The starting design is an antibody Fv that sits across the strands and an adjoining loop of small ribosomal subunit protein bS6 from Actinomycetes. All structures and binding effects here are computed, not measured in a laboratory.

Target: MSVSTAPRHYELLLILDPNLDERTVSPSIDTFLNVIRQGGGSVENVDIWGKRRLAFEIRKNPEGIYAVIKVTAASATVDELDRQLNLNESVLRTKITRTPEKIRVRRTRNSKK

Starting design: VH: QVQLQESGPGLVKPSETLSLTCTVSGFSISSSSLHWVRQAPGKGLEWLGVIYASGKTYYNTPFTSRLTISVDTSKNQFSLKLSSVTAADTAVYYCARNGDRYLGHWGQGTLVTVSS VL: EIVLTQSPDFQSVTPKEKVTITCRASQSVIDFLHWYQQKPDQSPKLLIKHASELVSGIPSRFSGSGSGTDFTLTINSLEAEDAATYYCQQGLELPLTFGQGTKLEIK

Computed backbone of the complex, before any changes:
């Protein structure tokens, strides 16, 4: 079993054009997330945080719409999603963070066997 | 190479306007944003506001009625004006250059005392 | 606004010891958490950006870790020159906010 191709947990921050109609944000994100589904991954959560004031402008925008997306997928699938997102003019910035696996503490009972 | 230097009067009377200048070099003011931060004696850091490269400004909520931040690109200078000062405005005032969501370069700071 | 709470407020430490300072955010800042050192009568100096990226010129005894709401600054072998006040700062959104500071003294 190759561990290097195993799905991992990722958190993706999107910063989107602040002028987008809120009615189009969620459908547009869902369309991009088909990359995850087609790659055999799963979308765990999509959270639209809404418009926030940026610490510095991105493409002359002092604000952006924040969306936080949690997925479980192979790293290559997440990389492809990131690539496609960065081609879209409404996507100001992406940031991908790998969520660490929960550290499992083995109980001493198992060590007695 | 990147340098920022605050200047202005060290003493301001209550109810008057505090006016400071931040002179910069080593970076393009058209490609960076500039923040103002202050620190009362013995206290922590308090963010005041930002001027973006576009010239747009945003001020921390307590200061929205009293604070003006501006830029003169021909002089490589940023300015801060804080009106109607009281003793609570006594602090060291810093200008700082924005990096990628962090304040990477700070001026030396200038102490402003509000006293009669 | 995002509140940052540091712990401890003050610590007296012996040179060569390991020092750990924590910063907790009231909501996720992802990894937009930065650490500054401020010595008496000096301006703050950036040490760590984006939770764990050591700034060029900062000694390797400094390190940072964490993401989301819980962050740690570590000094692995304290030097006398490290006596200072340390601040965390979030850069996710305006207003920028700072932790209340942690003062380290040498014993």
């Amino acid at each position: 079993m190759s561990v290097s191709t195993a799905p991992r947990h990722y958190e993706l921050l999107l910063i989107l054009d602040p002028n987008l109609d809120e009615r189009t944000v969620s459908p547009s994100i869902d369309t991009f997330l088909n990359v995850i589904r087609q790659g055999g991954g799963s979308v765990e959560n999509v959270d639209i945080w809404g418009k926030r004031r940026l610490a510095f402008e991105i493409r002359k925008n002092p604000e952006g719409i924040y969306a936080v997306i949690k997925v479980t997928a192979a790293s290559a699938t997440v990389d492809e999603l990131d690539r496609q997102l960065n081609l879209n003019e409404s996507v100001l910035r992406t940031k991908i963070t790998r969520t660490p696996e929960k550290i499992r503490v083995r109980r001493t009972r198992n060590s007695k066997k | 190479q990147v340098q920022l230097q605050e200047s202005g009067p060290g003493l301001v009377k209550p109810s008057e306007t505090l006016s400071l200048t931040c002179t910069v070099s080593g970076f393009s003011i058209s490609s960076s944003s500039l923040h103002w931060v202050r620190q009362a004696p013995g206290k922590g850091l308090e963010w005041l506001g930002v001027i973006y490269a576009s010239g747009k400004t945003y001020y921390n909520t307590p200061f929205t009625s009293r604070l003006t931040i501006s830029v003169d690109t021909s002089k490589n200078q940023f300015s801060l004006k804080l009106s109607s000062v009281t003793a609570a405005d006594t602090a060291v005032y810093y200008c700082a250059r924005n990096g990628d969501r962090y304040l990477g370069h700070w001026g030396q700071g200038t102490l402003v005392t509000v006293s009669s | 606004e995002i509140v940052l709470t540091q712990s401890p407020d003050f610590q007296s430490v012996t040179p060569k010891e390991k020092v750990t300072i924590t910063c907790r955010a009231s909501q996720s800042v992802i990894d937009f958490l930065h650490w500054y050192q401020q010595k008496p009568d000096q301006s703050p100096k950036l040490l760590i950006k984006h939770a764990s990226e050591l700034v060029s010129g900062i000694p390797s005894r400094f390190s940072g870790s964490g993401s989301g709401t819980d962050f740690t600054l570590t000094i692995n072998s304290l030097e006398a020159e490290d006596a200072a006040t340390y601040y965390c700062q979030q850069g996710l959104e305006l207003p920028l906010t700072f932790g209340q500071g942690t003062k380290l003294e040498i014993k």

Numbering is sequential along each chain. H: and L: mark the binder's heavy and light chains, and unprefixed residues are the target's.

The heavy chain covers the loop around Phe56, with H:Tyr52 hydrogen-bonded to the Leu54 backbone. The light chain lies over Leu13, Trp49 and Tyr66 and forms salt bridges to Arg52 and Lys95. This design is the first running best.

The first variant is H:Y52N/H:Y58D/L:F32V. H:Tyr52 rests against Phe56, Glu57 and Pro62, H:Tyr58 against Arg53, and L:Phe32 against Leu13 and Lys95. If these replacements are introduced, the predicted verdict for binding is severe impairment. No reliable pose emerges. Losing three aromatic rings probably strips away packing, though their shares cannot be separated.

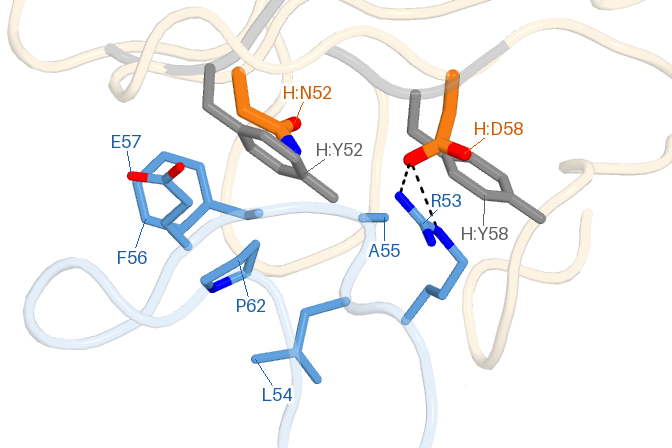
H:Y52N/H:Y58D with Arg53, Leu54, Ala55, Phe56, Glu57 and Pro62, showing old side chains in gray, new ones in orange and target residues in blue. Dashes in these pictures mark polar contacts in a single prediction; the text follows the consensus of the predictions, so the two can differ.

H:K56Y replaces a lysine that grazes Glu57, Lys60 and Pro62. It yields a binder predicted to grip far less firmly than the running best. The complex cannot be placed with confidence. The ring may crowd the loop, or the positive charge near Glu57 may be missed.

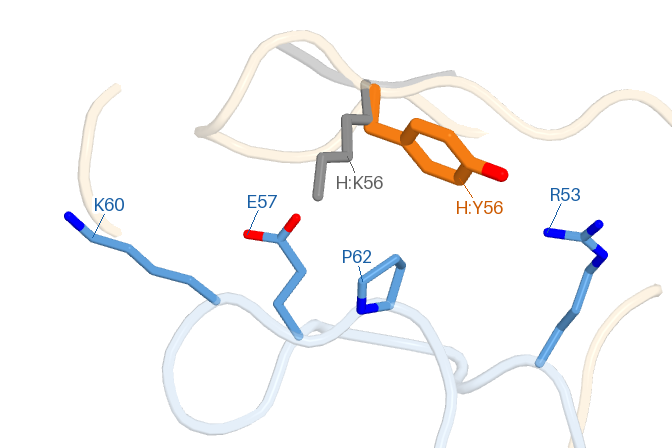
H:K56Y laid onto the earlier pose, with Arg53, Glu57, Lys60 and Pro62.

H:K56N/H:N98E/H:G99E changes that lysine along with H:Asn98, which contacts Phe56, and H:Gly99, which skims it. Predicted affinity after these replacements: greatly reduced. The binding geometry is unresolved. Carboxylates near a hydrophobic ring could be costly, but no single replacement can be blamed.

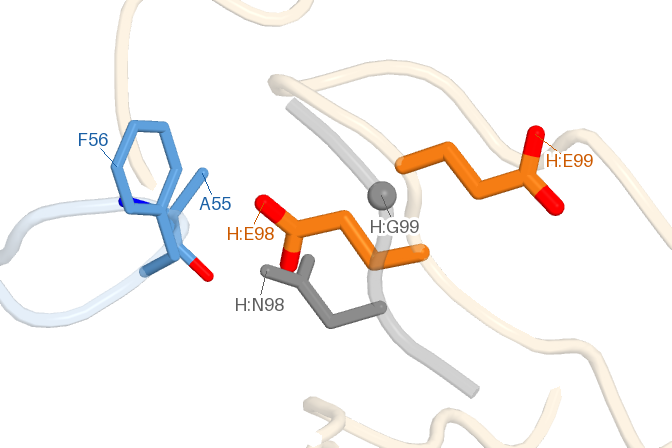
H:N98E/H:G99E with Ala55 and Phe56.

L:E93M removes a glutamate that lies against Arg52 and forms a salt bridge with it. Computationally, this binder compares very favorably with the running best and takes its place. L:Met93 contacts Trp49, Arg52 and Tyr66. L:Ser28 gains a hydrogen bond to Glu11, L:Ile30 reaches Glu11 and L:Leu92 reaches Leu13, while H:Asp100 loses its bridge to Arg93. A flexible nonpolar chain apparently suits this aromatic patch better than a charge does.

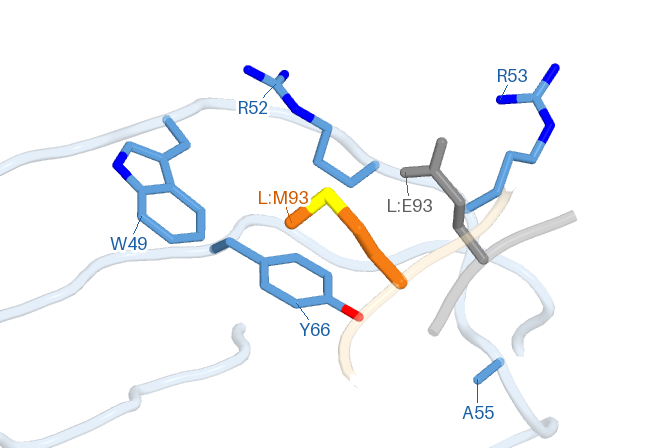
L:E93M with Trp49, Arg52, Arg53, Ala55 and Tyr66.

H:A53P alters an alanine in marginal contact with Glu57. After this replacement, modelled affinity is much lower. Proline presses against Glu57, but H:Ser54 loses its backbone hydrogen bond to that residue, perhaps because the ring constrains the binder's loop.

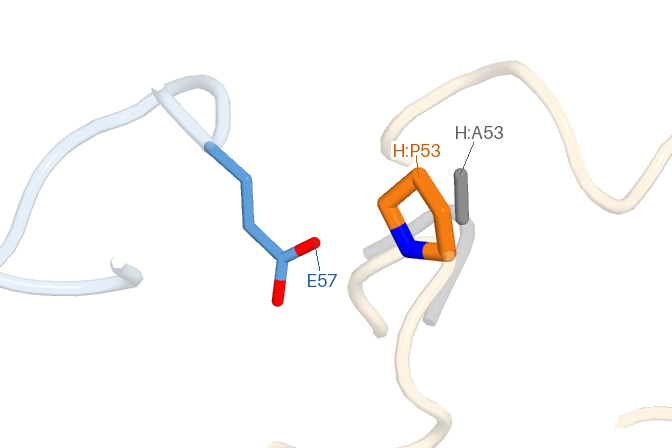
H:A53P with Glu57.

In H:S33R/H:S54M/L:L94I, the old H:Ser33 brushes Ala55 and H:Ser54 hydrogen-bonds to Glu57. L:Leu94 pairs backbones with Arg53 and lies along Arg53, Leu54 and Ala55. If all three are replaced, the computed verdict is a large impairment. There is no dependable pose. Added bulk, a lost hydroxyl or altered branching could each disturb the fit.

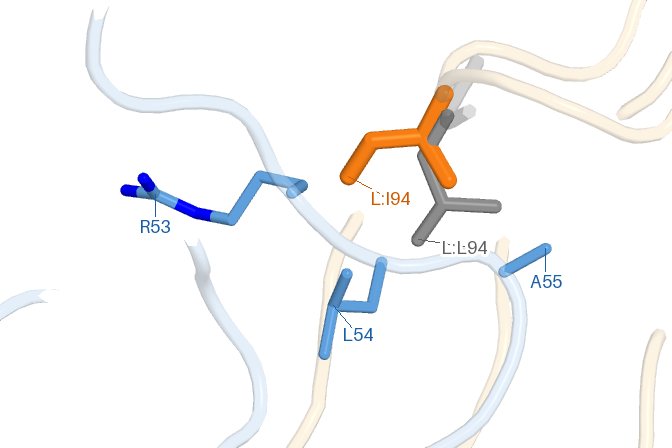
L:L94I laid onto the earlier pose, with Arg53, Leu54 and Ala55.

H:Y58D alone removes the ring resting on Arg53. It yields a binder expected to hold the target far less firmly than the running best. No convincing complex forms in the model, suggesting that an opposite charge cannot substitute for tyrosine's broad face against arginine.

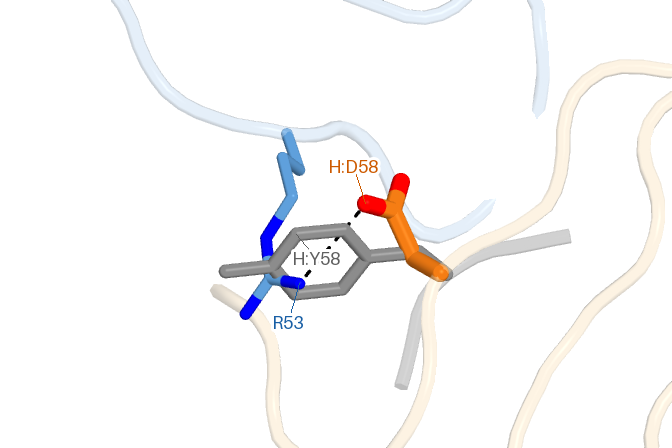
H:Y58D with Arg53.

H:Y58I puts an aliphatic side chain at the same Arg53 contact. Predicted affinity after this replacement: sharply reduced. The pose is again uncertain. Hydrophobicity alone seems insufficient, and the ring may supply reach or a cation–π interaction.

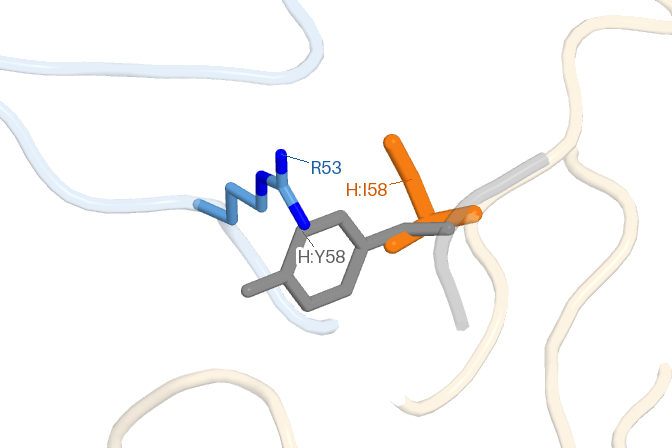
H:Y58I with Arg53.

L:F32Y adds a hydroxyl to a ring now touching Leu13, Arg93 and Lys95. Computationally, this variant binds very unfavorably compared with the running best. It has no trustworthy placement, so the site may lack room or a polar partner for the hydroxyl.

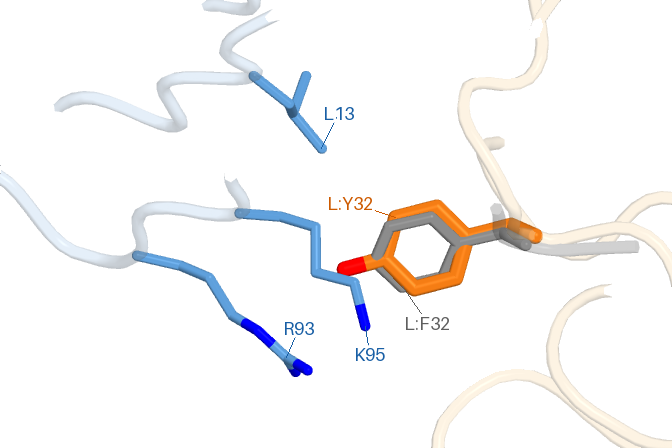
L:F32Y with Leu13, Arg93 and Lys95.

L:D31E lengthens the acid that pairs with Lys95. After this replacement, predicted affinity is lower. Glutamate keeps the salt bridge and adds packing against Lys95, so the contacts do not explain the decline.

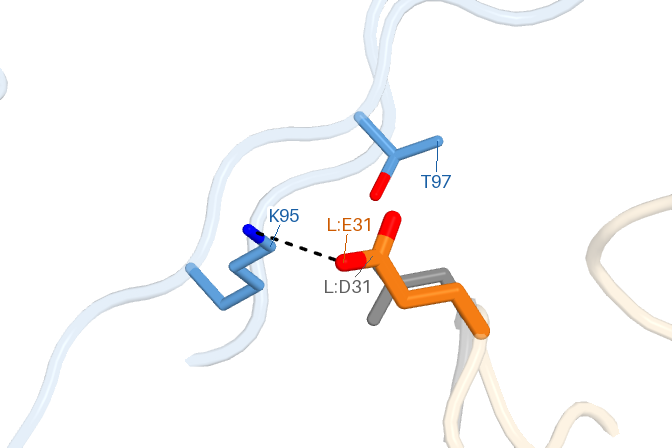
L:D31E with Lys95 and Thr97.

L:I30Q replaces an isoleucine lying on Glu11, Leu13 and Val68. If it is introduced, the modelled verdict is a large loss of binding. No pose is well supported. A polar amide is probably a poor match for the leucine and valine.

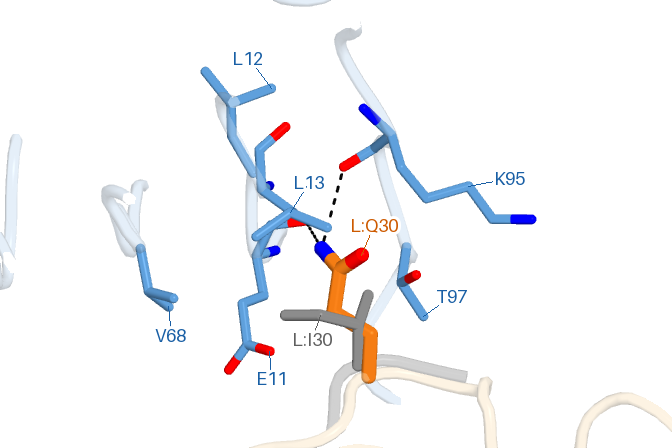
L:I30Q with Glu11, Leu12, Leu13, Val68, Lys95 and Thr97.

L:D31F exchanges the acidic partner of Lys95 for an aromatic ring. It yields a binder whose predicted grip is far weaker than that of the running best. Its position on the target is undetermined, but phenylalanine cannot form the salt bridge, which likely contributes.

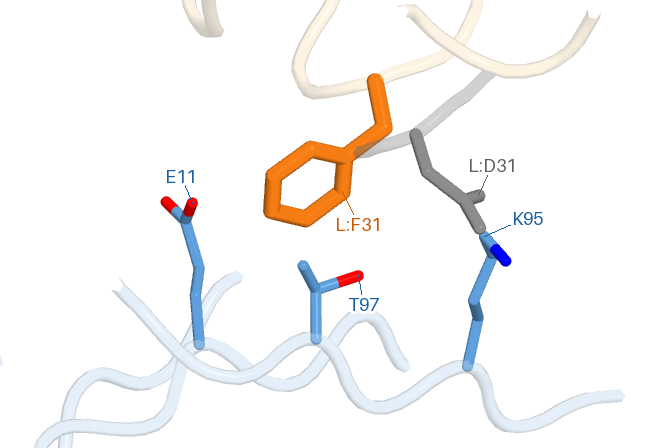
L:D31F with Glu11, Lys95 and Thr97.

H:S30T/H:A53P/L:I30F spans both chains. H:Ser30 has no persistent contact, H:Ala53 grazes Glu57, and L:Ile30 covers Glu11, Leu13 and Val68. Computationally, this variant binds favorably compared with the running best, and all three replacements carry forward. L:Phe30 keeps the isoleucine's partners and adds Leu12 and Thr97, while L:Leu92 leaves Leu13. H:Thr30 stays clear of the target and H:Pro53 only brushes Glu57. The broader ring is a plausible cause, but it is not isolated, and the contacts do not show why proline is tolerated here.

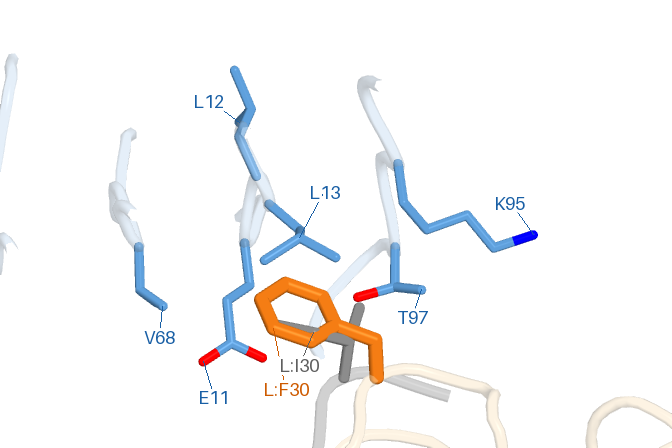
L:I30F with Glu11, Leu12, Leu13, Val68, Lys95 and Thr97.

L:Q27F/L:F30Y/L:L94I alters that new ring, L:Gln27 at the edge of Trp49, and L:Leu94 along Arg53 to Ala55. Computed affinity after these replacements: greatly reduced. No credible pose results. Both variants containing L:L94I fare badly, but neither isolates it, and a hydroxyl on the hydrophobic patch could also hurt.

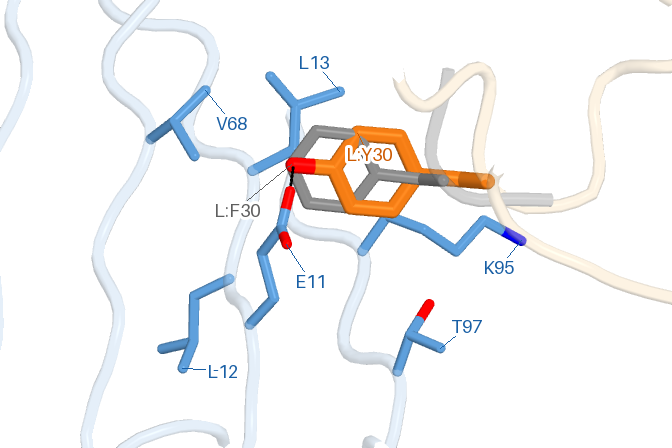
L:F30Y with Glu11, Leu12, Leu13, Val68, Lys95 and Thr97.

H:G99S adds a small side chain where glycine skims Phe56. After this replacement, predicted affinity is about the same, and the running best keeps glycine. Serine makes no lasting target contact, which probably explains the indifference.

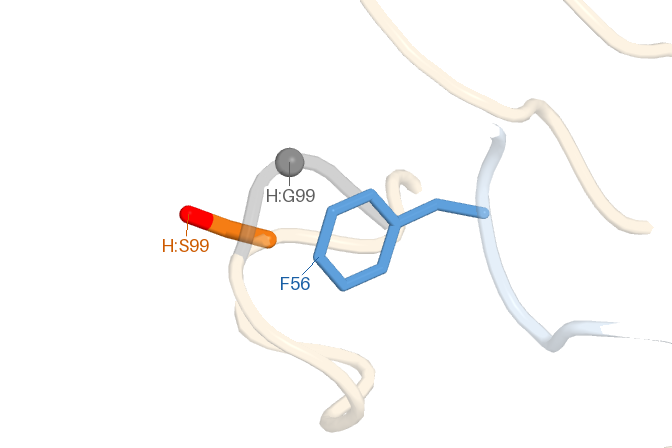
H:G99S with Phe56.

H:R101T replaces an arginine that touches Phe56 and the similarly charged Arg93. If it is introduced, the predicted verdict is improvement, and this variant becomes the running best. H:Thr101 settles against Ala55 and Phe56. H:Asp100 regains its Phe56 contact and Arg93 salt bridge, and H:Pro53 meets Glu57. H:Lys56 loses its packing with Pro62, and H:Asn98 its hydrogen bond to the Ala55 backbone. Relief of charge repulsion likely outweighs those losses.

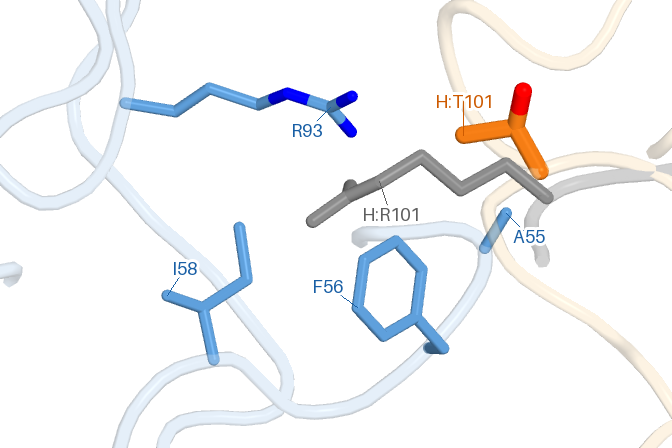
H:R101T with Ala55, Phe56, Ile58 and Arg93.

H:G99E puts an acid in place of the glycine bordering Phe56. It yields a binder predicted to grip about as firmly as the running best, and is not kept. Glutamate finds no steady partner, suggesting that the earlier triple containing it suffered from its other replacements, although the background differs.

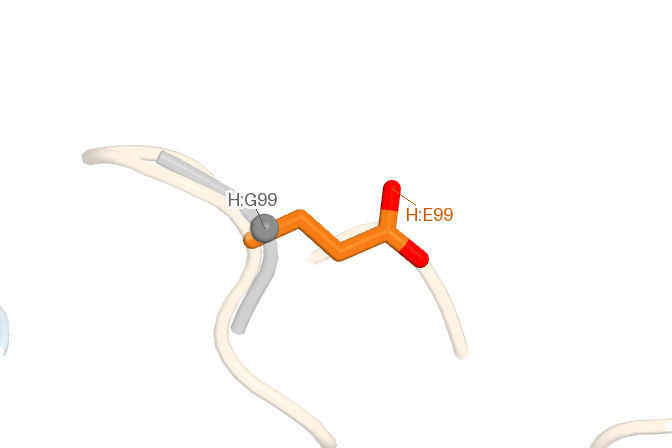
H:G99E, with no target residue close enough to draw.

The best design overall carries H:S30T/H:A53P/H:R101T/L:I30F/L:E93M. Its interface is modelled with confidence, and it is predicted to bind far better than the start.

Final design: VH: QVQLQESGPGLVKPSETLSLTCTVSGFSITSSSLHWVRQAPGKGLEWLGVIYPSGKTYYNTPFTSRLTISVDTSKNQFSLKLSSVTAADTAVYYCARNGDTYLGHWGQGTLVTVSS VL: EIVLTQSPDFQSVTPKEKVTITCRASQSVFDFLHWYQQKPDQSPKLLIKHASELVSGIPSRFSGSGSGTDFTLTINSLEAEDAATYYCQQGLMLPLTFGQGTKLEIK

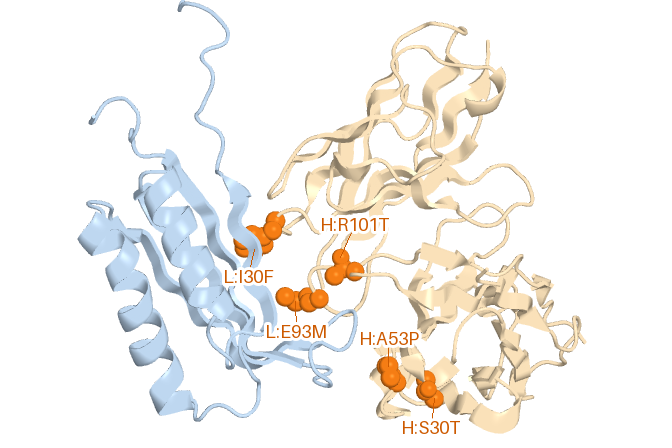
The whole final complex, with the target pale blue, the binder pale orange and side chains that differ from the start as orange spheres.

On the target's strands, the predictions favor nonpolar coverage: methionine at L:93 against Trp49, Arg52 and Tyr66, and phenylalanine at L:32 over Leu13. They also favor a hydrophobic residue at L:30, where phenylalanine is supported only as part of a combination. The preferred charged partners are aspartates, at L:31 for Lys95 and H:100 for Arg93, with a small neutral residue at H:101.

Along Arg53 and the loop, the favored design keeps the H:Tyr58 ring, lysine at H:56, and hydrogen bonds from H:Tyr52, H:Ser54 and the L:Leu94 backbone, though those last three residues are never changed alone. H:99 tolerates serine or glutamate without predicted gain. The predictions argue against positive charge beside Arg93, an amide at L:30, a larger residue at L:31, a hydroxyl on L:Phe32, tyrosine at H:56, loss of the ring at H:58, and proline at H:53 as a lone replacement.